Researcher: The target is the Roadblock/LAMTOR2 domain-containing protein from Selaginella moellendorffii.

Target sequence: MQYVSEETLKSISSHKGIVGTILTDSLGIPIKSSMDHATTTQYARYVALIVMKSKNLAADIEPTDTMMLVRVRTKLHELIVVPSEDYYIIIVQKVVVGDEHQHHQHHHQRQ

Starting nanobody, numbered sequentially along the chain: QVQLQESGGGLVQAGGSLRLSCAASGSIFSIDEQGWYRQAPGKQRELLASISDQGKTDYADSVKDRFTISRDNAKNTVYLQINSLKPEDTAVYYCNSIEKDPGSDYDFYWGQGTQVTVSS

Modeller: All structures and binding effects here come from computation, not measurement.

Researcher: Is the binder's Gly103Phe variant expected to keep, gain or lose binding?

Modeller: Likely to keep it. Gly103, in the CDR3 loop, has no lasting contact with the target, and the phenylalanine ring finds none either. The starting design remains the template, the best design so far, on which each mutation is made.

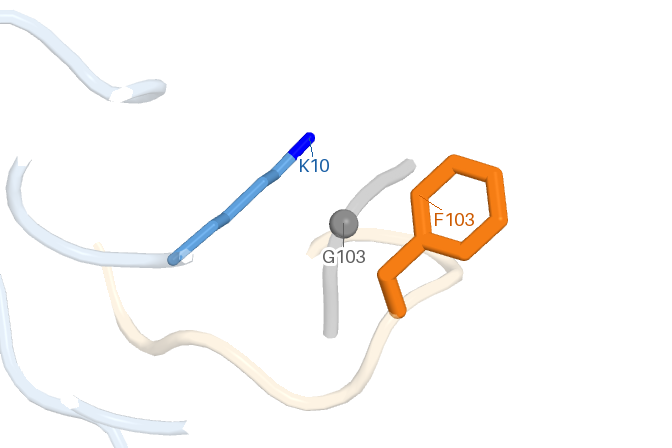
Gly103Phe with target Lys10, showing the old residue in gray, the new in orange and the target in blue. Throughout, dashed lines are the polar contacts of just the one model drawn; some don't hold up in repeat predictions, and the text doesn't count them.

Researcher: True or false: relative to the template, Gly103Tyr would favor binding.

Modeller: False; predicted binding is essentially unaffected. Tyrosine only grazes target Lys10, apparently too little to matter, so glycine stays.

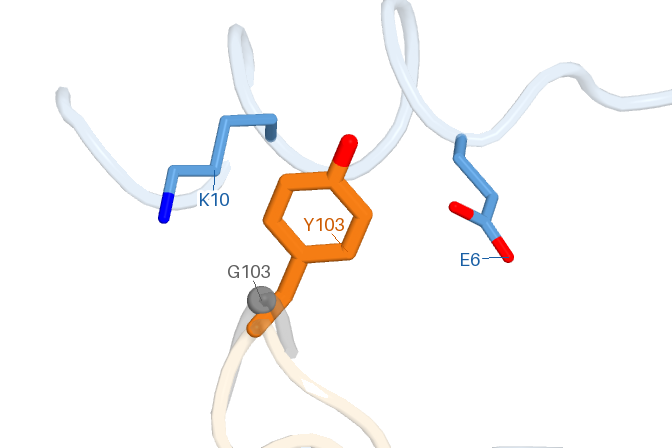
Gly103Tyr with target Glu6 and Lys10.

Researcher: Would Asp101Asn, also in CDR3, make binding worse or better?

Modeller: Neither, as modelled. Asp101 forms a salt bridge with target Lys32 but lies near the like charge of target Glu6. Neutral asparagine just brushes Lys32, so the lost attraction and the relieved repulsion may cancel. The template is unchanged.

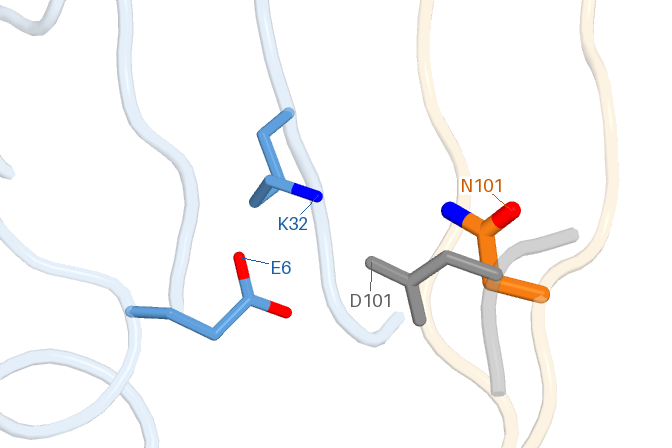
Asp101Asn with target Glu6 and Lys32.

Researcher: Should Asp105Trp keep, gain or lose binding?

Modeller: It is likely to gain binding. Asp105, in CDR3, rests against target Lys32 alone. Tryptophan spreads across the target's helix residues Leu9, Lys10 and Ser13, strand residues Thr21, Lys32 and Ser33, and loop residue Ser34. Its broad ring probably helps by covering surface that aspartate cannot reach. Binder Tyr37 also gains packing against target His37. The mutation joins the template.

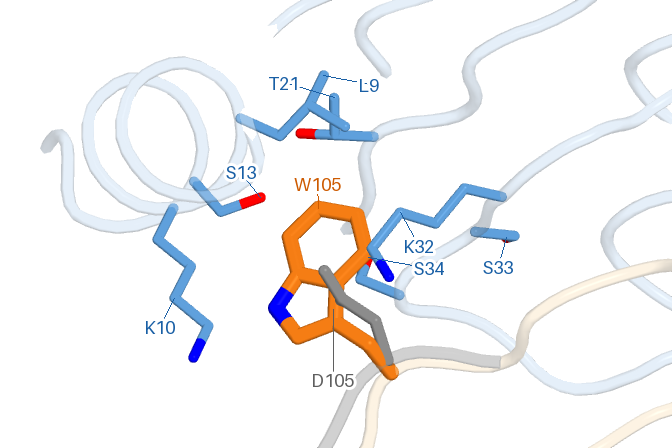
Asp105Trp with target Leu9, Lys10, Ser13, Thr21, Lys32, Ser33 and Ser34.

Researcher: True or false: adding Asp101Trp would favor binding.

Modeller: False; binding is expected to stay about level. The salt bridge to target Lys32 and the repulsion from target Glu6 again go together, and this tryptophan finds no stable partner. Asp101 stays.

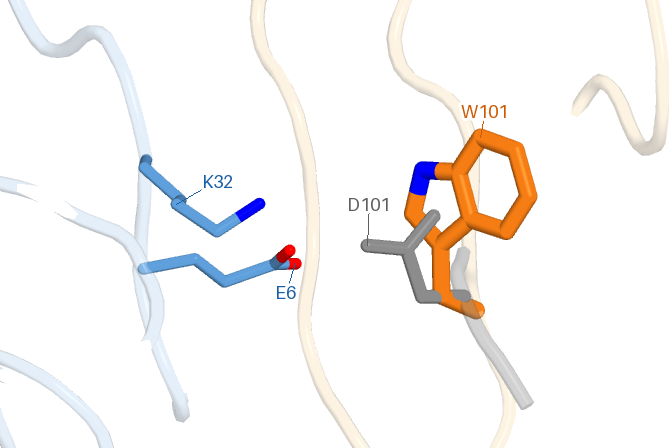
Asp101Trp with target Glu6 and Lys32.

Researcher: Hypothetically, would Asp107Trp make this a worse binder or a better one?

Modeller: Better, by prediction. This CDR3 position trades a salt bridge with target Lys32 for packing against that lysine and target Glu6. The binder also loses Asp101's bridge to Lys32 and Gln44's packing against target Arg45. Charged side chains have carbon stems on which a ring can lie, which may outweigh those losses. The template now carries Asp105Trp+Asp107Trp.

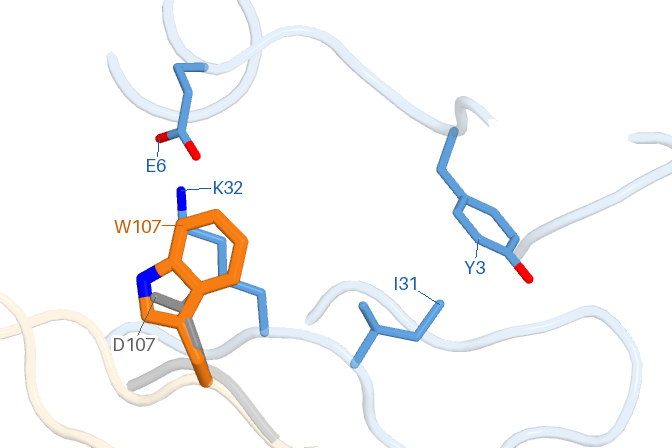
Asp107Trp with target Tyr3, Glu6, Ile31 and Lys32.

Researcher: Is Phe108Ser expected to keep, gain or lose binding?

Modeller: Likely to lose it, by a wide margin. Phe108, in CDR3, lies against target Pro30, Ile31, His37 and Thr40, with a backbone-to-backbone hydrogen bond to Ile31. Serine keeps that bond and the Pro30 and Ile31 contacts but no longer reaches the helix bearing His37 and Thr40. Binder Glu33 and Leu47 also lose hold of His37. The ring seems to anchor the binder to that helix, and serine is not adopted.

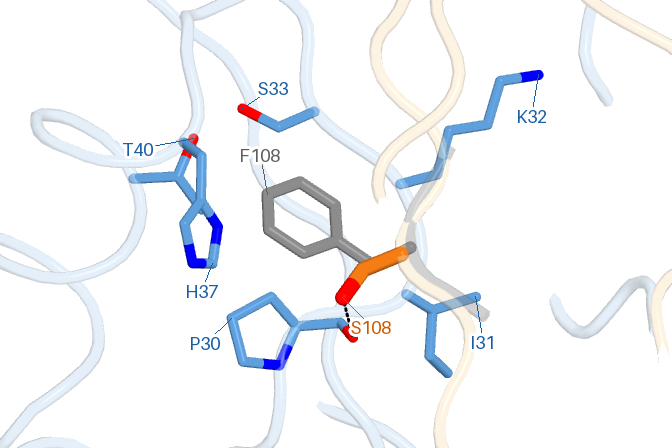
Phe108Ser with target Pro30, Ile31, His37 and Thr40.

Researcher: True or false: Phe108Trp would favor binding over the template.

Modeller: True, in the predictions. Tryptophan keeps the same partners and backbone bond, so its larger ring may simply fill the site more fully. Around target His37, binder Asp32 gains a hydrogen bond and Tyr106 gains packing, while binder Glu33 and Tyr37 lose hydrogen bonds and Leu47 loses contact. Binder Gln44 meets target Arg45 again. Phe108Trp is carried forward.

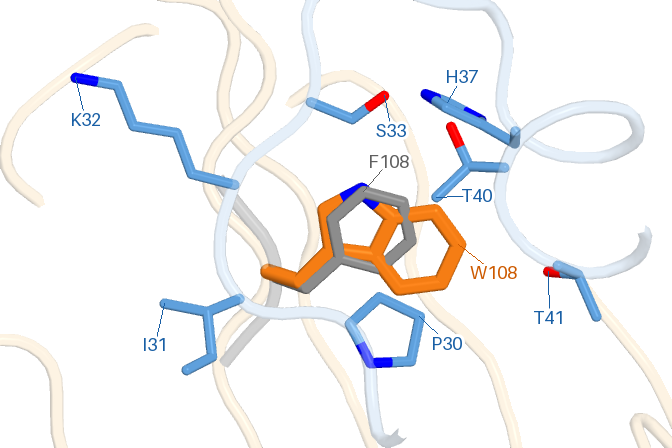
Phe108Trp with target Pro30, Ile31, His37, Thr40 and Thr41.

Researcher: On this template, would Asp101Asn make binding worse or better?

Modeller: Worse, as computed. Asparagine removes the like charge near target Glu6 and only skims that residue, which does not explain a loss. Binder Trp105 slips off target Ser13, which may contribute. Asp101 stays, and the step shows that a mutation neutral on one template can be costly on another.

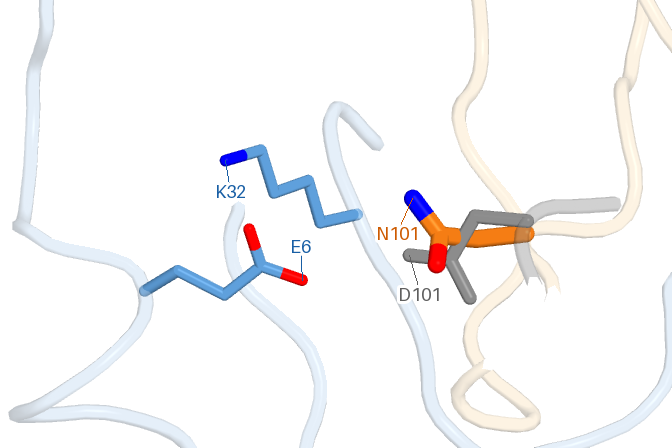
Asp101Asn with target Glu6 and Lys32.

Researcher: Would you expect Ile28Thr, in CDR1, to keep, gain or lose binding?

Modeller: Likely to keep it. Neither isoleucine nor the smaller, polar threonine holds a contact with the target, and the template stands.

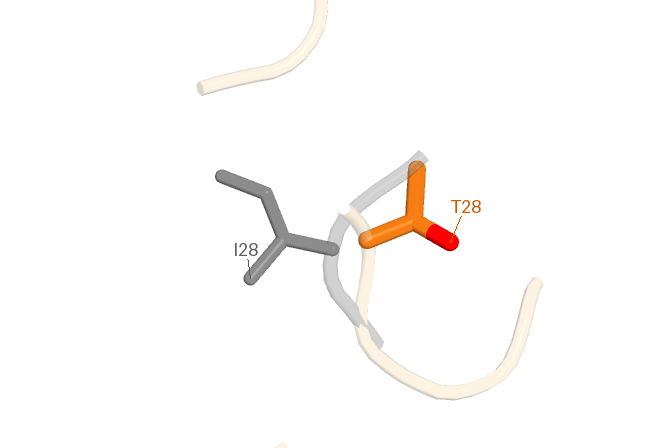
Ile28Thr, with no target residue near enough to draw.

Researcher: True or false: Trp107Gln would favor binding.

Modeller: False; it is predicted to disfavor binding. Glutamine replaces the ring's packing against target Lys32 with hydrogen bonds to that lysine and the backbone of target Ile31. Binder Glu33 and Tyr37 also gain hydrogen bonds, but binder Asp32 and Tyr106 lose target His37, and Trp105 loses target Ser13. New hydrogen bonds must compete with water, so they may not repay the lost packing. Trp107 stays.

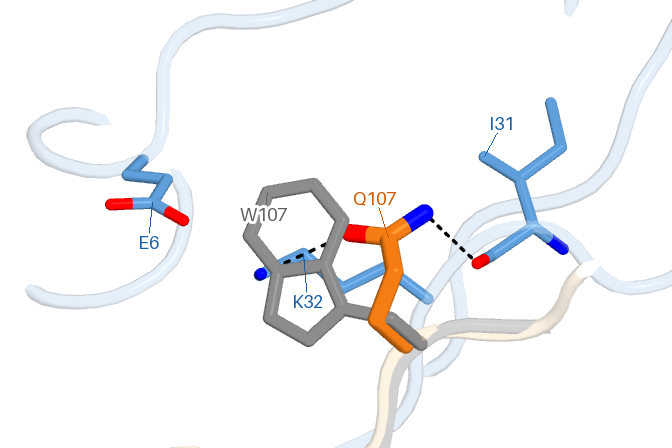
Trp107Gln with target Glu6, Ile31 and Lys32.

Researcher: Would Trp105Glu leave the nanobody worse at binding or better?

Modeller: Neither, according to the predictions. Glutamate gives up target Leu9, Ser13, Thr21 and Ser33, but still lies against Lys32 and Ser34 and adds a salt bridge to Lys32. That bridge, which the shorter Asp105 does not make in the starting design, may compensate. The template keeps Trp105.

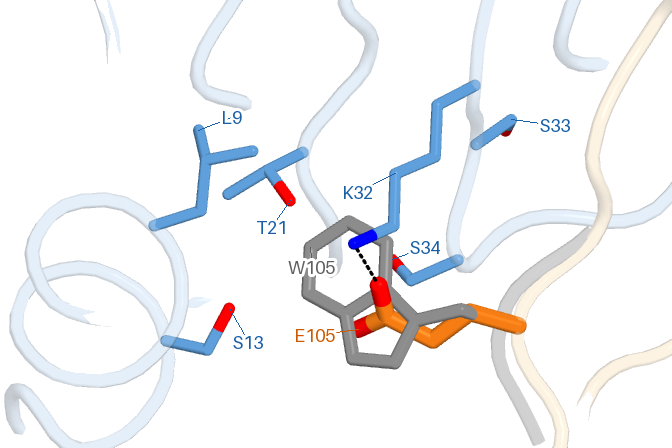
Trp105Glu with target Leu9, Ser13, Thr21, Lys32, Ser33 and Ser34.

Researcher: Is Ser104Ala expected to keep, gain or lose binding?

Modeller: Likely to keep it. Either residue at this CDR3 position makes only glancing contact with target Ser34, so the hydroxyl appears dispensable. With nothing gained, serine stays.

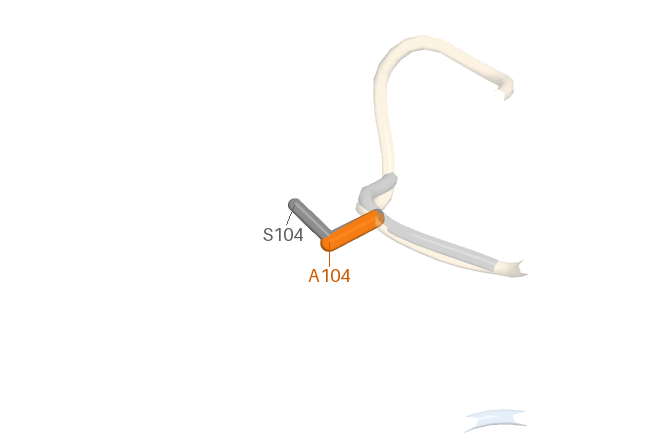
Ser104Ala, with no target residue close enough to show.

Researcher: True or false: relative to the template, Trp108His would favor binding.

Modeller: False; modelled binding weakens. Histidine keeps target Pro30, Ile31 and the backbone bond but, like serine, loses target His37 and Thr40. Binder Tyr106 also leaves His37, although binder Glu33 regains its hydrogen bond there. A smaller, more polar ring seems unable to span the site, so Trp108 is retained.

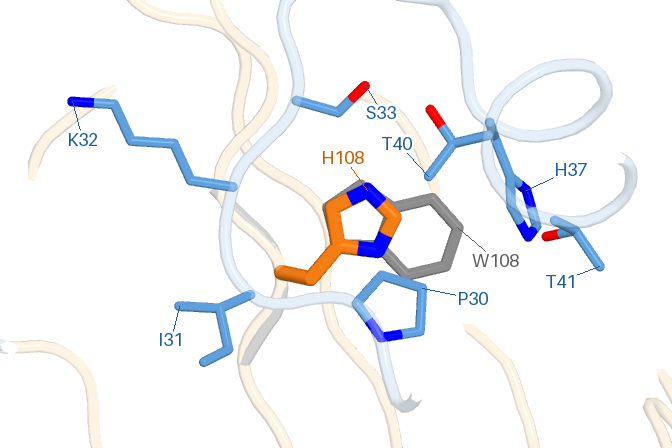
Trp108His with target Pro30, Ile31, His37 and Thr40.

Researcher: Hypothetically, would Ser104Pro make binding worse or better?

Modeller: Neither is predicted. Proline restricts the backbone, yet it only brushes target Ser33 and Ser34, much as serine brushes Ser34. The template is unchanged.

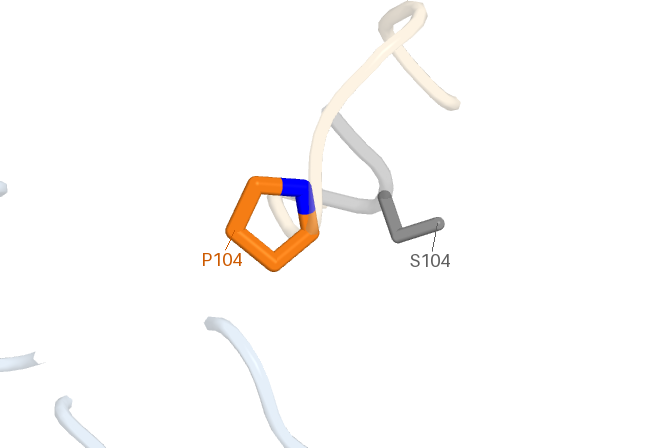
Ser104Pro, with no target residue near enough to appear.

Researcher: Should Trp107Tyr keep, gain or lose binding?

Modeller: It is likely to lose a great deal. Tyrosine still lies against target Lys32 and adds packing and a hydrogen bond with target Glu6, so its own contacts do not explain the drop. Binder Tyr106 and Trp108 gain some packing too. However, binder Asp32 loses its hydrogen bond to target His37, and binder Gln44 lets go of target Arg45, which might reflect a less favorable seating of the nanobody. Trp107 stays.

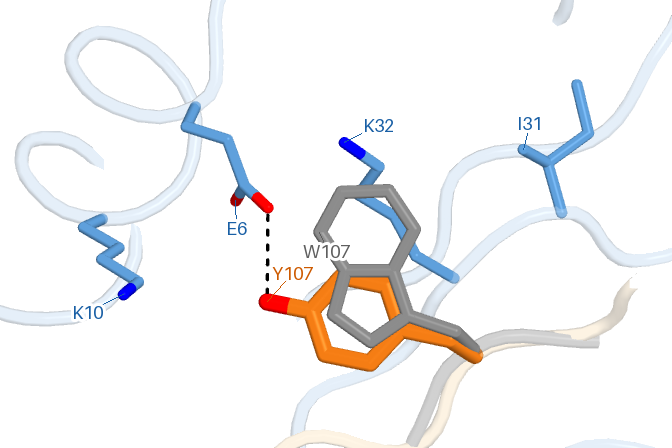
Trp107Tyr with target Glu6, Lys10, Ile31 and Lys32.

Researcher: Which design is best overall?

Modeller: Asp105Trp+Asp107Trp+Phe108Trp, which is predicted to bind far better than the start, with a confidently modelled interface.

Its sequence: QVQLQESGGGLVQAGGSLRLSCAASGSIFSIDEQGWYRQAPGKQRELLASISDQGKTDYADSVKDRFTISRDNAKNTVYLQINSLKPEDTAVYYCNSIEKDPGSWYWWYWGQGTQVTVSS

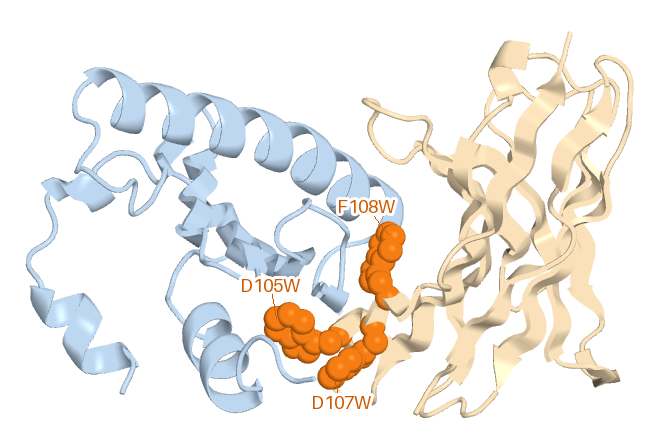
The final complex, with the target pale blue, the binder pale orange and the side chains of Asp105Trp+Asp107Trp+Phe108Trp as orange spheres.

Researcher: What does this target want from a binder?

Modeller: The predictions favor a CDR3 that pairs with the target's strand, binder Tyr106 and Trp108 bonding backbone to backbone with target Ser33 and Ile31, and that covers the surrounding surface with large rings. Position 108 does best with a big, hydrophobic aromatic reaching target His37 and Thr40, tryptophan ahead of phenylalanine. Position 107 favors tryptophan against target Lys32. Position 105 benefits from tryptophan's broad packing, though in the final design a glutamate bridging to Lys32 does about as well.

Around that core, binder Asp32, Glu33, Ile98 and Tyr106 gather at target His37. In the binder's framework, Arg45 and Trp110 rest on target Ile29, and Gln44 holds target Arg45.

The predictions argue against serine or histidine at binder position 108, glutamine or tyrosine at 107, and asparagine at 101 once all three tryptophans are in place. Extra hydrogen bonds at 107 do not make up for its tryptophan, and the mutations tried at 28, 103 and 104, which have little or no target contact, offer no expected gain.